# Antibody replacements against an integron gene cassette protein

The target was a bacterial integron gene cassette protein: MITKIKAPVSVISVYDHKKRVFRPSAVIWEGRRYKIVKLGYHHAFRTGKTFFHVFSAASETVYFKLVLNTDNLSWEVEEISDGQAD

The starting antibody Fv, with heavy (HC) and light (LC) chains each numbered sequentially, was: VH: QVQLQESGPGLVKPSETLSLTCTVSGGSISSSGVLWGWIRQPPGKGLEWIGSILSSGFTNYNPSLKSRVTISVDTSKNQFSLKMNSMTAADTAVYYCARSLGSDGLGYVDLRYVSFAYWGQGTLVTVSS VL: QSALTQPPSVSGAPGQRVAISCTGSSANIGDSGYVHWYQQLPRTAPKLLIYGNDERPSGVPDRFSGSQSGTSASLVITGLQPEDEADYFCQSFDGGIEAGVFGTGTKVTVL

Here is the predicted structure of the unmutated complex.
Amino acid sequence: MITKIKAPVSVISVYDHKKRVFRPSAVIWEGRRYKIVKLGYHHAFRTGKTFFHVFSAASETVYFKLVLNTDNLSWEVEEISDGQAD
Amino acid sequence: QVQLQESGPGLVKPSETLSLTCTVSGGSISSSGVLWGWIRQPPGKGLEWIGSILSSGFTNYNPSLKSRVTISVDTSKNQFSLKMNSMTAADTAVYYCARSLGSDGLGYVDLRYVSFAYWGQGTLVTVSS
Amino acid sequence: QSALTQPPSVSGAPGQRVAISCTGSSANIGDSGYVHWYQQLPRTAPKLLIYGNDERPSGVPDRFSGSQSGTSASLVITGLQPEDEADYFCQSFDGGIEAGVFGTGTKVTVL
């Protein structure tokens, strides 16, 4: 089931300078820590003067659509799914 | 070199489900950093992005079609597939499968850079009673 | 918007220069997306002609070039040849609807 929300979320991210890769590595949502085991799509966009990055990523059990605000480095979650298709 | 070929019925009745398969040869569907897409073109008209899939199962769909489209991958057969429910005459088109250029190894696919370098020959699907 | 805007047709004599515009928005050209171009000969699949605004895949002649400025992009064909008579489509990713979008298409006629 896909739930569309717009809520603040905690994200542990990694920048690996040797590989030049930035990615979310864990999400803390409603008191639980979800290790990211799959990376999916990335894109970016601008609204007004603010630049955002969007990542789709999944733990073993939960899909997340995460949005990073580059002005203040805050994260929001826009979609959460339990991995069930329909 | 990578080659793609669409297969499936050329005729579908209204309200039925279209099912198409793209068979990949000369390369692996499990290649990392590669997007697999379905694009259609109504006769005499432009191209329309239907949706796409990574071999990991992540999908991206045209929102105007999302409610009736499912794209899936079968790595054991080196194939990916399109199902589209509730077909109408407006869905009559040539359907293409395609593969993107590979990514630069960022660990994800950046959709801003996605261009389709490899295309199947296309298969005409007619929706008629 | 589900499509990028292109002129329906352009024409030129052999040897001339033609330009094809691709007009979008801040959601799909510039900060949000790169513009790619395809050539489609009659009854064939599209062929990638330009990617990443201005890069040519191997085998594409250098008389084809691309550029992007603001929320628009342009494909330029110099030294127009009879085999360039085809349909041309631009494509980008639209960050607002989160989907790929194609241009409306431009028919190039060689006079």
């Amino acid at each position: 089931m896909i739930t569309k929300i717009k809520a603040p979320v905690s994200v542990i991210s990694v920048y690996d300078h040797k590989k030049r890769v930035f990615r979310p590595s864990a999400v803390i949502w409603e008191g639980r820590r979800y290790k990211i085991v799959k990376l999916g799509y990335h894109h970016a966009f601008r609204t007004g003067k603010t630049f955002f990055h969007v990542f789709s990523a999944a733990s073993e059990t939960v899909y997340f659509k995460l949005v990073l605000n580059t002005d203040n480095l805050s994260w929001e979650v826009e979609e959460i799914s339990d991995g069930q298709a329909d | 070199q990578v080659q793609l070929q669409e297969s499936g019925p050329g005729l579908v009745k209204p309200s039925e489900t279209l099912s198409l398969t793209c068979t990949v040869s000369g390369g692996s569907i499990s290649s990392s950093g590669v997007l697999w897409g379905w694009i259609r073109q109504p006769p005499g008209k432009g191209l329309e992005w239907i949706g796409s899939i990574l071999s990991s199962g992540f999908t991206n769909y045209n929102p105007s079609l999302k409610s009736r489209v499912t794209i899936s991958v079968d790595t054991s057969k080196n194939q990916f597939s399109l199902k589209m429910n509730s077909m109408t005459a407006a869905d009559t088109a040539v359907y293409y499968c395609a593969r993107s250029l590979g990514s630069d190894g960022l660990g994800y696919v950046d959709l801003r850079y996605v261009s389709f370098a490899y295309w199947g020959q296309g298969t005409l699907v007619t929706v008629s009673s | 918007q589900s499509a990028l805007t292109q002129p329906p047709s352009v024409s030129g004599a052999p040897g001339q220069r033609v330009a094809i515009s691709c007009t979008g928005s801040s959601a799909n050209i510039g900060d949000s997306g790169y513009v790619h171009w395809y050539q489609q000969l009659p009854r064939t699949a599209p062929k990638l002609l330009i990617y990443g605004n201005d890069e040519r895949p191997s085998g594409v002649p250098d008389r084809f070039s691309g550029s992007q400025s603001g929320t628009s992009a342009s494909l330029v064909i110099t030294g127009l040849q009879p085999e360039d008579e085809a349909d041309y489509f631009c494509q980008s990713f639209d960050g607002g609807i989160e989907a790929g979008v194609f241009g409306t298409g431009t028919k190039v006629t060689v006079l």

Every structure and outcome here is a computed prediction, unconfirmed by experiment.

## The heavy-chain loops

When HC G107P was introduced, the predicted verdict for binding was improvement. In CDR-H3, glycine had only grazed target L39, whereas proline packed against both V21 and L39. Its ring plausibly covered this hydrophobic patch while stiffening the loop. This mutant became the baseline, the design on which the next was built.

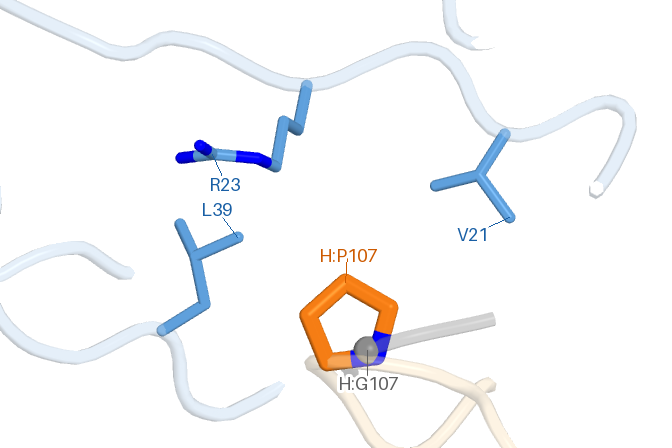
HC G107P beside target V21, R23 and L39, with the old side chain gray, the new one orange and target residues blue. The close-ups each come from a single predicted structure, whose polar contacts are dashed; a bond that most other predictions lack is treated as absent in the text.

Following HC S56D/F58T/Y108R/R112L, predicted binding was greatly reduced, and no reliable pose emerged. HC F58 had covered target K38 through Y41, S56, A57 and Y63, while HC Y108 had rested on L39, H42 and F55. Losing two aromatic rings may have been costly, though we cannot separate the four replacements.

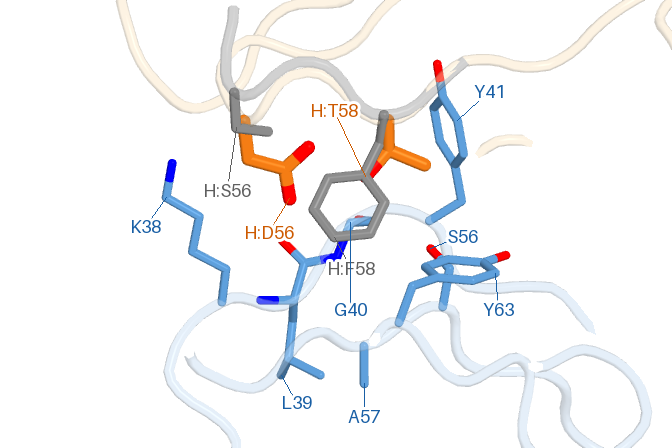
HC F58T and S56D, overlaid on the earlier pose, with target K38 through Y41, S56, A57 and Y63.

HC N60Q likely made the binder neither tighter nor looser than the baseline. Both amides lay against target Y41, so this CDR-H2 position apparently tolerated an extra methylene. Asparagine stayed.

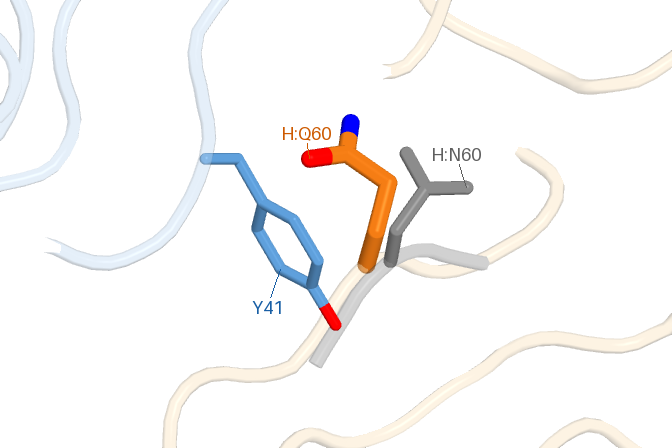
HC N60Q beside target Y41.

## Around target Y41 to R46

With LC G96R, the computed verdict was improvement, and this became the baseline. Neither glycine nor arginine at this CDR-L3 position touched the target consistently, so the contacts leave the gain unexplained.

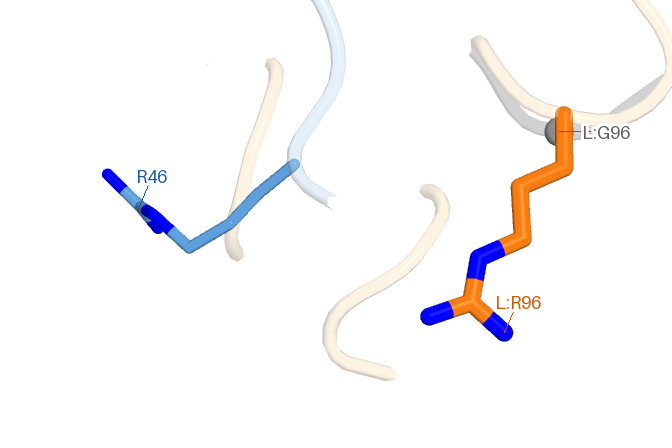
LC G96R shown with target R46.

After HC L111F/R112T with LC F93Y/G95A, modelled binding fell sharply, and the complex could not be placed with confidence. All four original residues had bordered target H43, and HC L111 had also hydrogen-bonded to H42, backbone to backbone. Three side chains grew, so collective crowding is one possible reason.

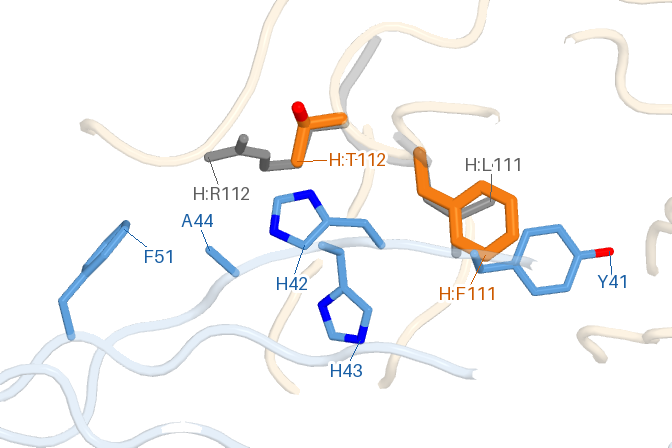
HC R112T and L111F, overlaid on the earlier pose, with target Y41 through A44 and F51.

LC F93L on its own likely made a looser binder. Leucine still met target H43, but HC S52 lost a hydrogen bond to Y41, and LC D31 lost its packing on F45 and its bond to the R46 backbone. The flat phenyl ring may have helped seat both chains.

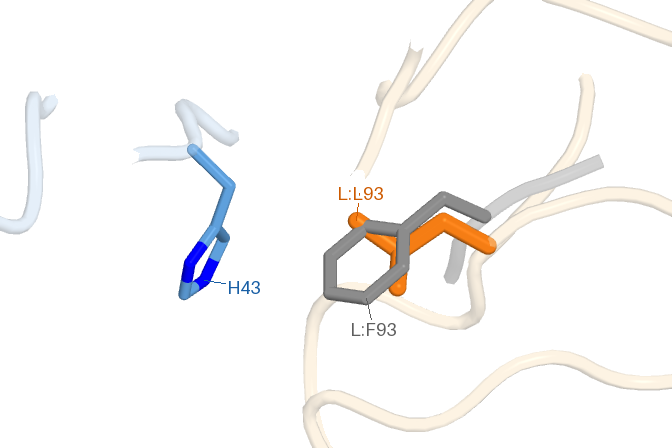
LC F93L beside target H43.

For HC L35Y/S52D/N60G/D110S, the predicted verdict was severe impairment, with no trustworthy pose. The first three positions had surrounded target Y41, and HC D110 had hydrogen-bonded to H42. Adding bulk and charge around the tyrosine while removing a carboxylate from the histidine may have been too much together.

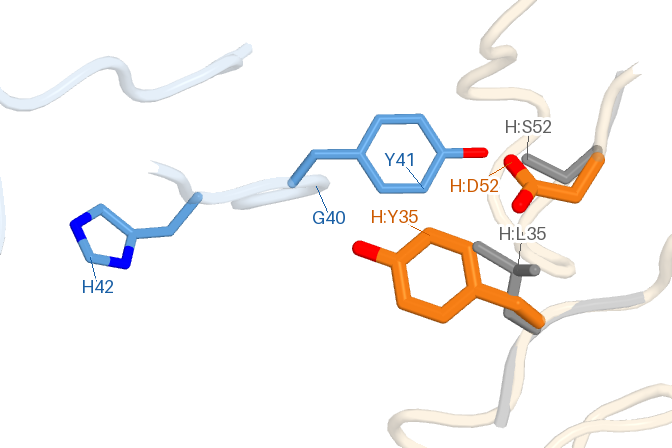
HC L35Y and S52D, overlaid on the earlier pose, with target G40, Y41 and H42.

Following HC L111I, predicted binding was reduced. Isoleucine kept leucine's packing on target Y41 and H43 and its backbone bond with H42, so the contacts do not explain the decline. Perhaps branching nearer the backbone fitted less comfortably.

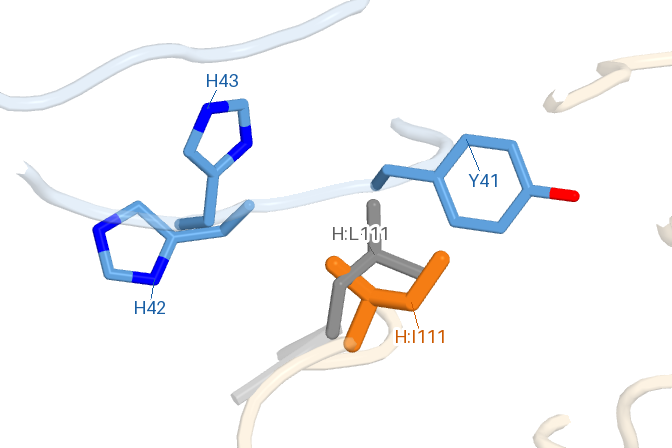
HC L111I with target Y41, H42 and H43.

LC G95K likely loosened binding too. Glycine had brushed target H43, A44 and F45. Lysine packed on F45, but HC L111 lost its packing on H43, HC R112 on A44, and LC D31 on F45. I would infer that a side chain here displaced its neighbours.

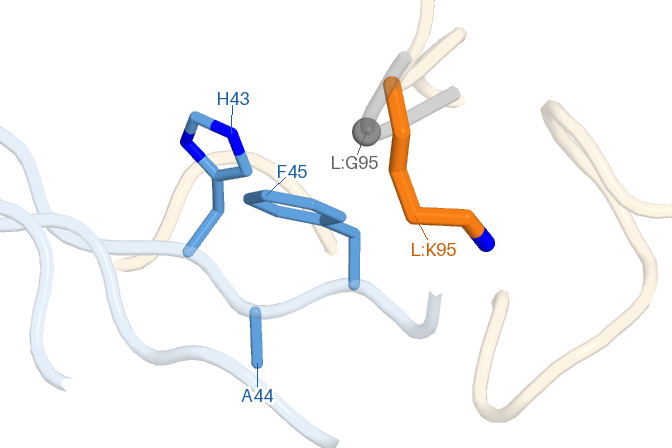
LC G95K with target H43, A44 and F45.

When HC S56N/G57D/V109R and LC G95Y came together, the computed verdict was heavy impairment, without a dependable pose. HC V109 had paired its backbone with target G40 and H42, while the other three had barely reached the target. Arginine might have disturbed that pairing, or tyrosine crowded CDR-L3; neither was tested alone.

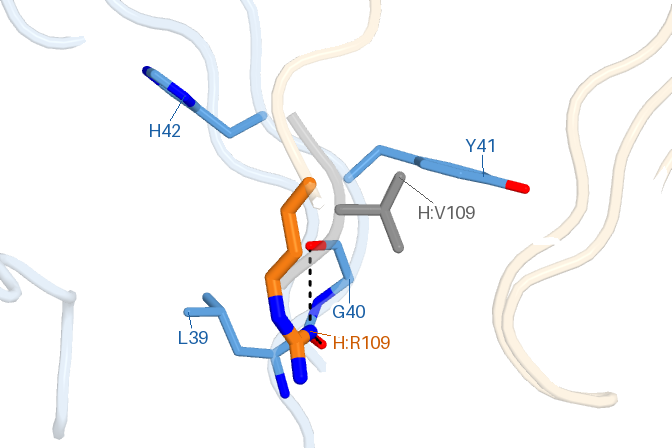
HC V109R with target L39 through H42.

After HC L111N, modelled binding dropped steeply, and no convincing pose remained. Asparagine is close to leucine in size and could offer the same backbone bond to target H42. The result suggests that the spot against Y41 and H43 needed a hydrophobic side chain.

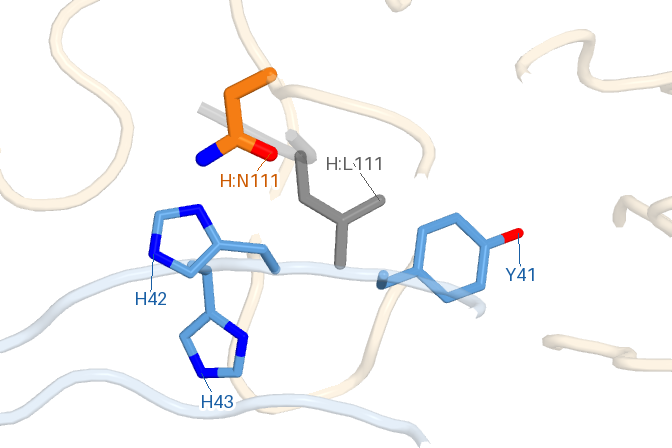
HC L111N with target Y41, H42 and H43.

LC D31E likely made the binder looser than the baseline. In CDR-L1, glutamate preserved the packing on target F45 and R46 and the bond to the R46 backbone, but the salt bridge with R46 disappeared. The longer side chain probably misplaced the charge.

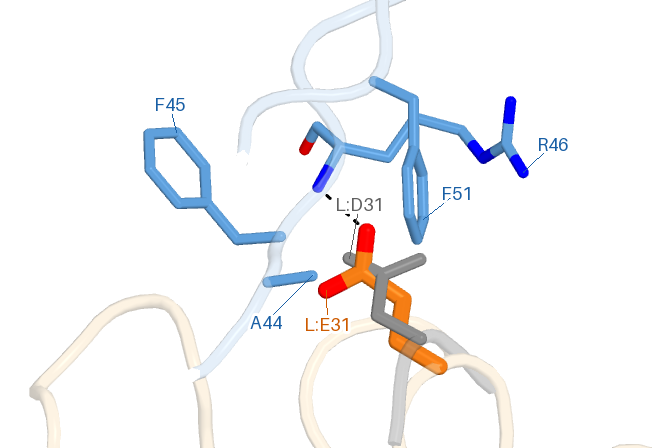
LC D31E with target A44, F45, R46 and F51.

## Across both chains' contact surface

With HC I53F/Y108F/D110L and LC D31M, the predicted verdict was a large impairment, and the pose was uncertain. The mutant enlarged a residue that had grazed target Y41, removed a hydroxyl, and gave up the carboxylates facing H42 and R46. Hydrophobic substitutes cannot reproduce those polar bonds, which may have contributed.

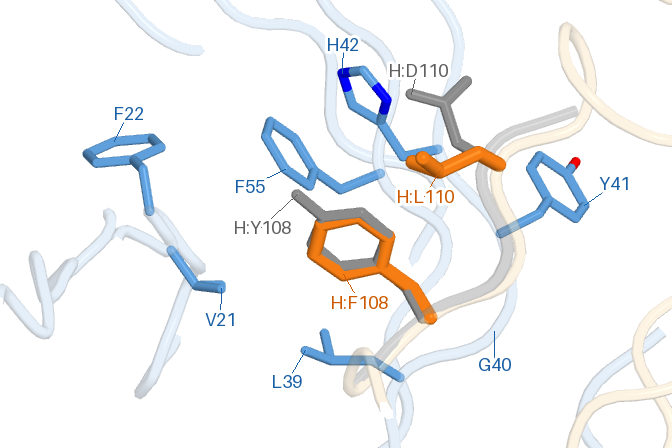
HC Y108F and D110L with target V21, F22, L39 through H42 and F55.

Following HC F58W/P107L/L111T with LC F93Q, computed binding was much reduced, again without a reliable pose. The original residues had packed on target Y41 and Y63, the V21 and L39 patch, and H43. Several close fits were presumably disturbed at once, so no single replacement takes the blame.

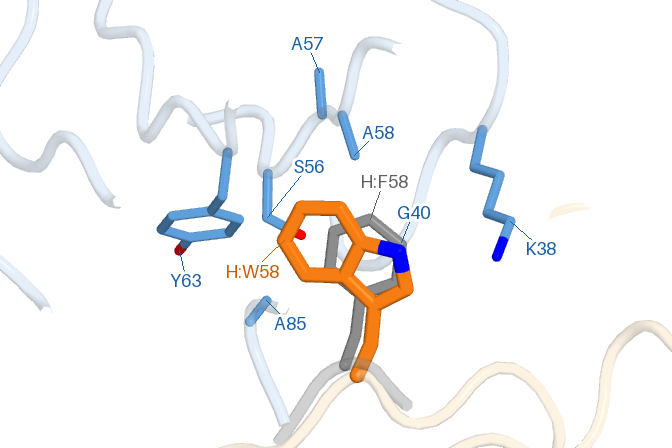
HC F58W, overlaid on the earlier pose, with target K38, G40, S56, A57, A58, Y63 and A85.

HC S56P/S100T/D110E with LC G30E likely made a much tighter binder, and became the baseline. HC E110 retained aspartate's hydrogen bond and packing with target H42. HC P56 grazed Y63 where serine had grazed K38, and the other two made no lasting contact. Elsewhere, HC S55 gained a hydrogen bond to K38 and HC Y108 packed on Y41, while HC L35, S52 and L54 lost contacts with that tyrosine. The heavy chain seemed to have resettled, but the credit belongs to the set.

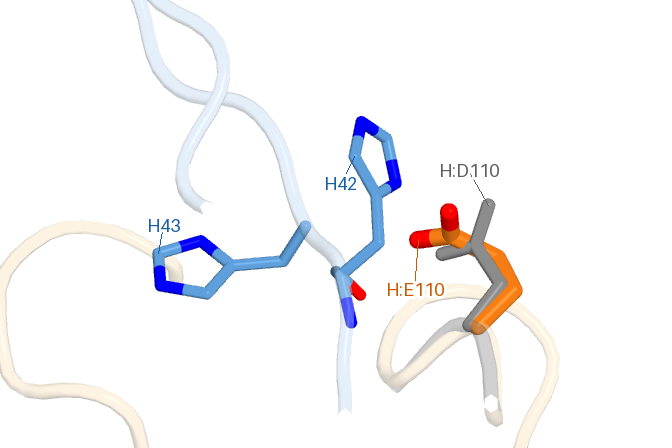
HC D110E with target H42 and H43.

When HC E110S/L111H and LC F93H/E98L were introduced, the modelled verdict was severe impairment, with no credible pose. These positions had held target Y41, H42 and H43, and LC E98 had both hydrogen-bonded to H43 and formed a salt bridge with K65. Removing two carboxylates and making two hydrophobic positions polar plausibly undid that arrangement.

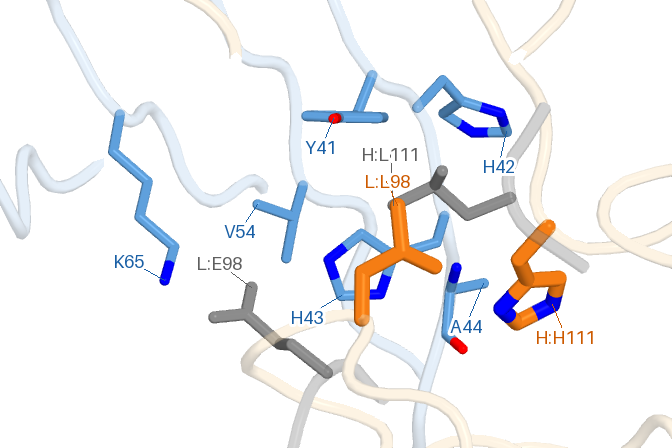
HC L111H and LC E98L with target Y41 through A44, V54 and K65.

Following HC G33N/S103D/Y113E with LC G100L, predicted binding was enhanced, and all four were kept. None of these positions steadily touched the target, before or after. HC L35 and L54 regained packing on target Y41, and HC F58 its backbone bond there. Meanwhile HC S55 lost its bond to K38, HC Y108 its packing on Y41, and HC R112 its packing on H43. An indirect effect on loop shape is possible, but the contacts do not settle it.

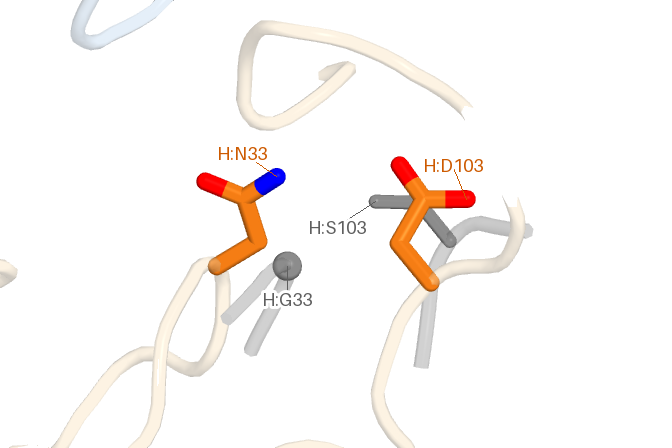
HC G33N and S103D, with no target residue near enough to be drawn.

## What this target asks of a binder

That mutant was the best overall, with a confidently modelled interface and predicted binding far better than at the start. It carried HC G33N/S56P/S100T/S103D/G107P/D110E/Y113E and LC G30E/G96R/G100L.

Its sequence was: VH: QVQLQESGPGLVKPSETLSLTCTVSGGSISSSNVLWGWIRQPPGKGLEWIGSILSPGFTNYNPSLKSRVTISVDTSKNQFSLKMNSMTAADTAVYYCARTLGDDGLPYVELREVSFAYWGQGTLVTVSS VL: QSALTQPPSVSGAPGQRVAISCTGSSANIEDSGYVHWYQQLPRTAPKLLIYGNDERPSGVPDRFSGSQSGTSASLVITGLQPEDEADYFCQSFDGRIEALVFGTGTKVTVL

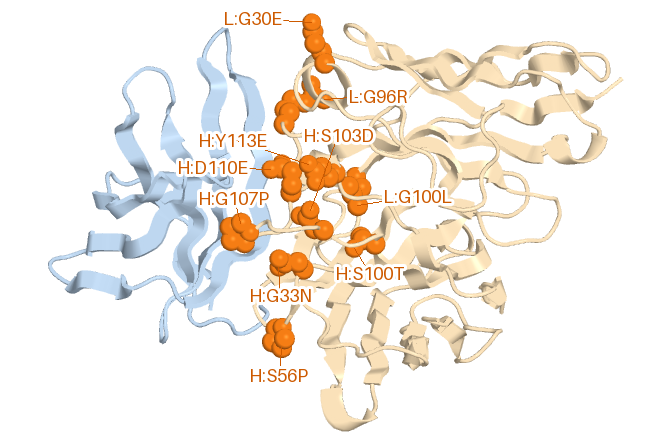
The final complex, with the target pale blue, the binder pale orange and side chains that differ from the start as orange spheres.

So what did the predictions favor? At the centre, they favored a CDR-H3 backbone paired with target G40 and H42 through HC V109 and L111, with leucine specifically at HC 111, against Y41 and H43. They favored proline at HC 107 over the V21 and L39 patch, phenylalanine at LC 93 against H43, and the short carboxylate of LC D31 facing R46. HC 60 accepted either amide.

The best design also kept HC L35 and L54 around target Y41, aromatic rings at HC 58 and 108, and acids at HC 110 and LC 98 facing H42 and H43, though none of these was tested alone.

The predictions argued against polar or beta-branched residues at HC 111, enlarging LC G95, lengthening LC D31, and replacing several core contacts together. They favored preserving that core while varying its edges, where changes could help even without touching the target.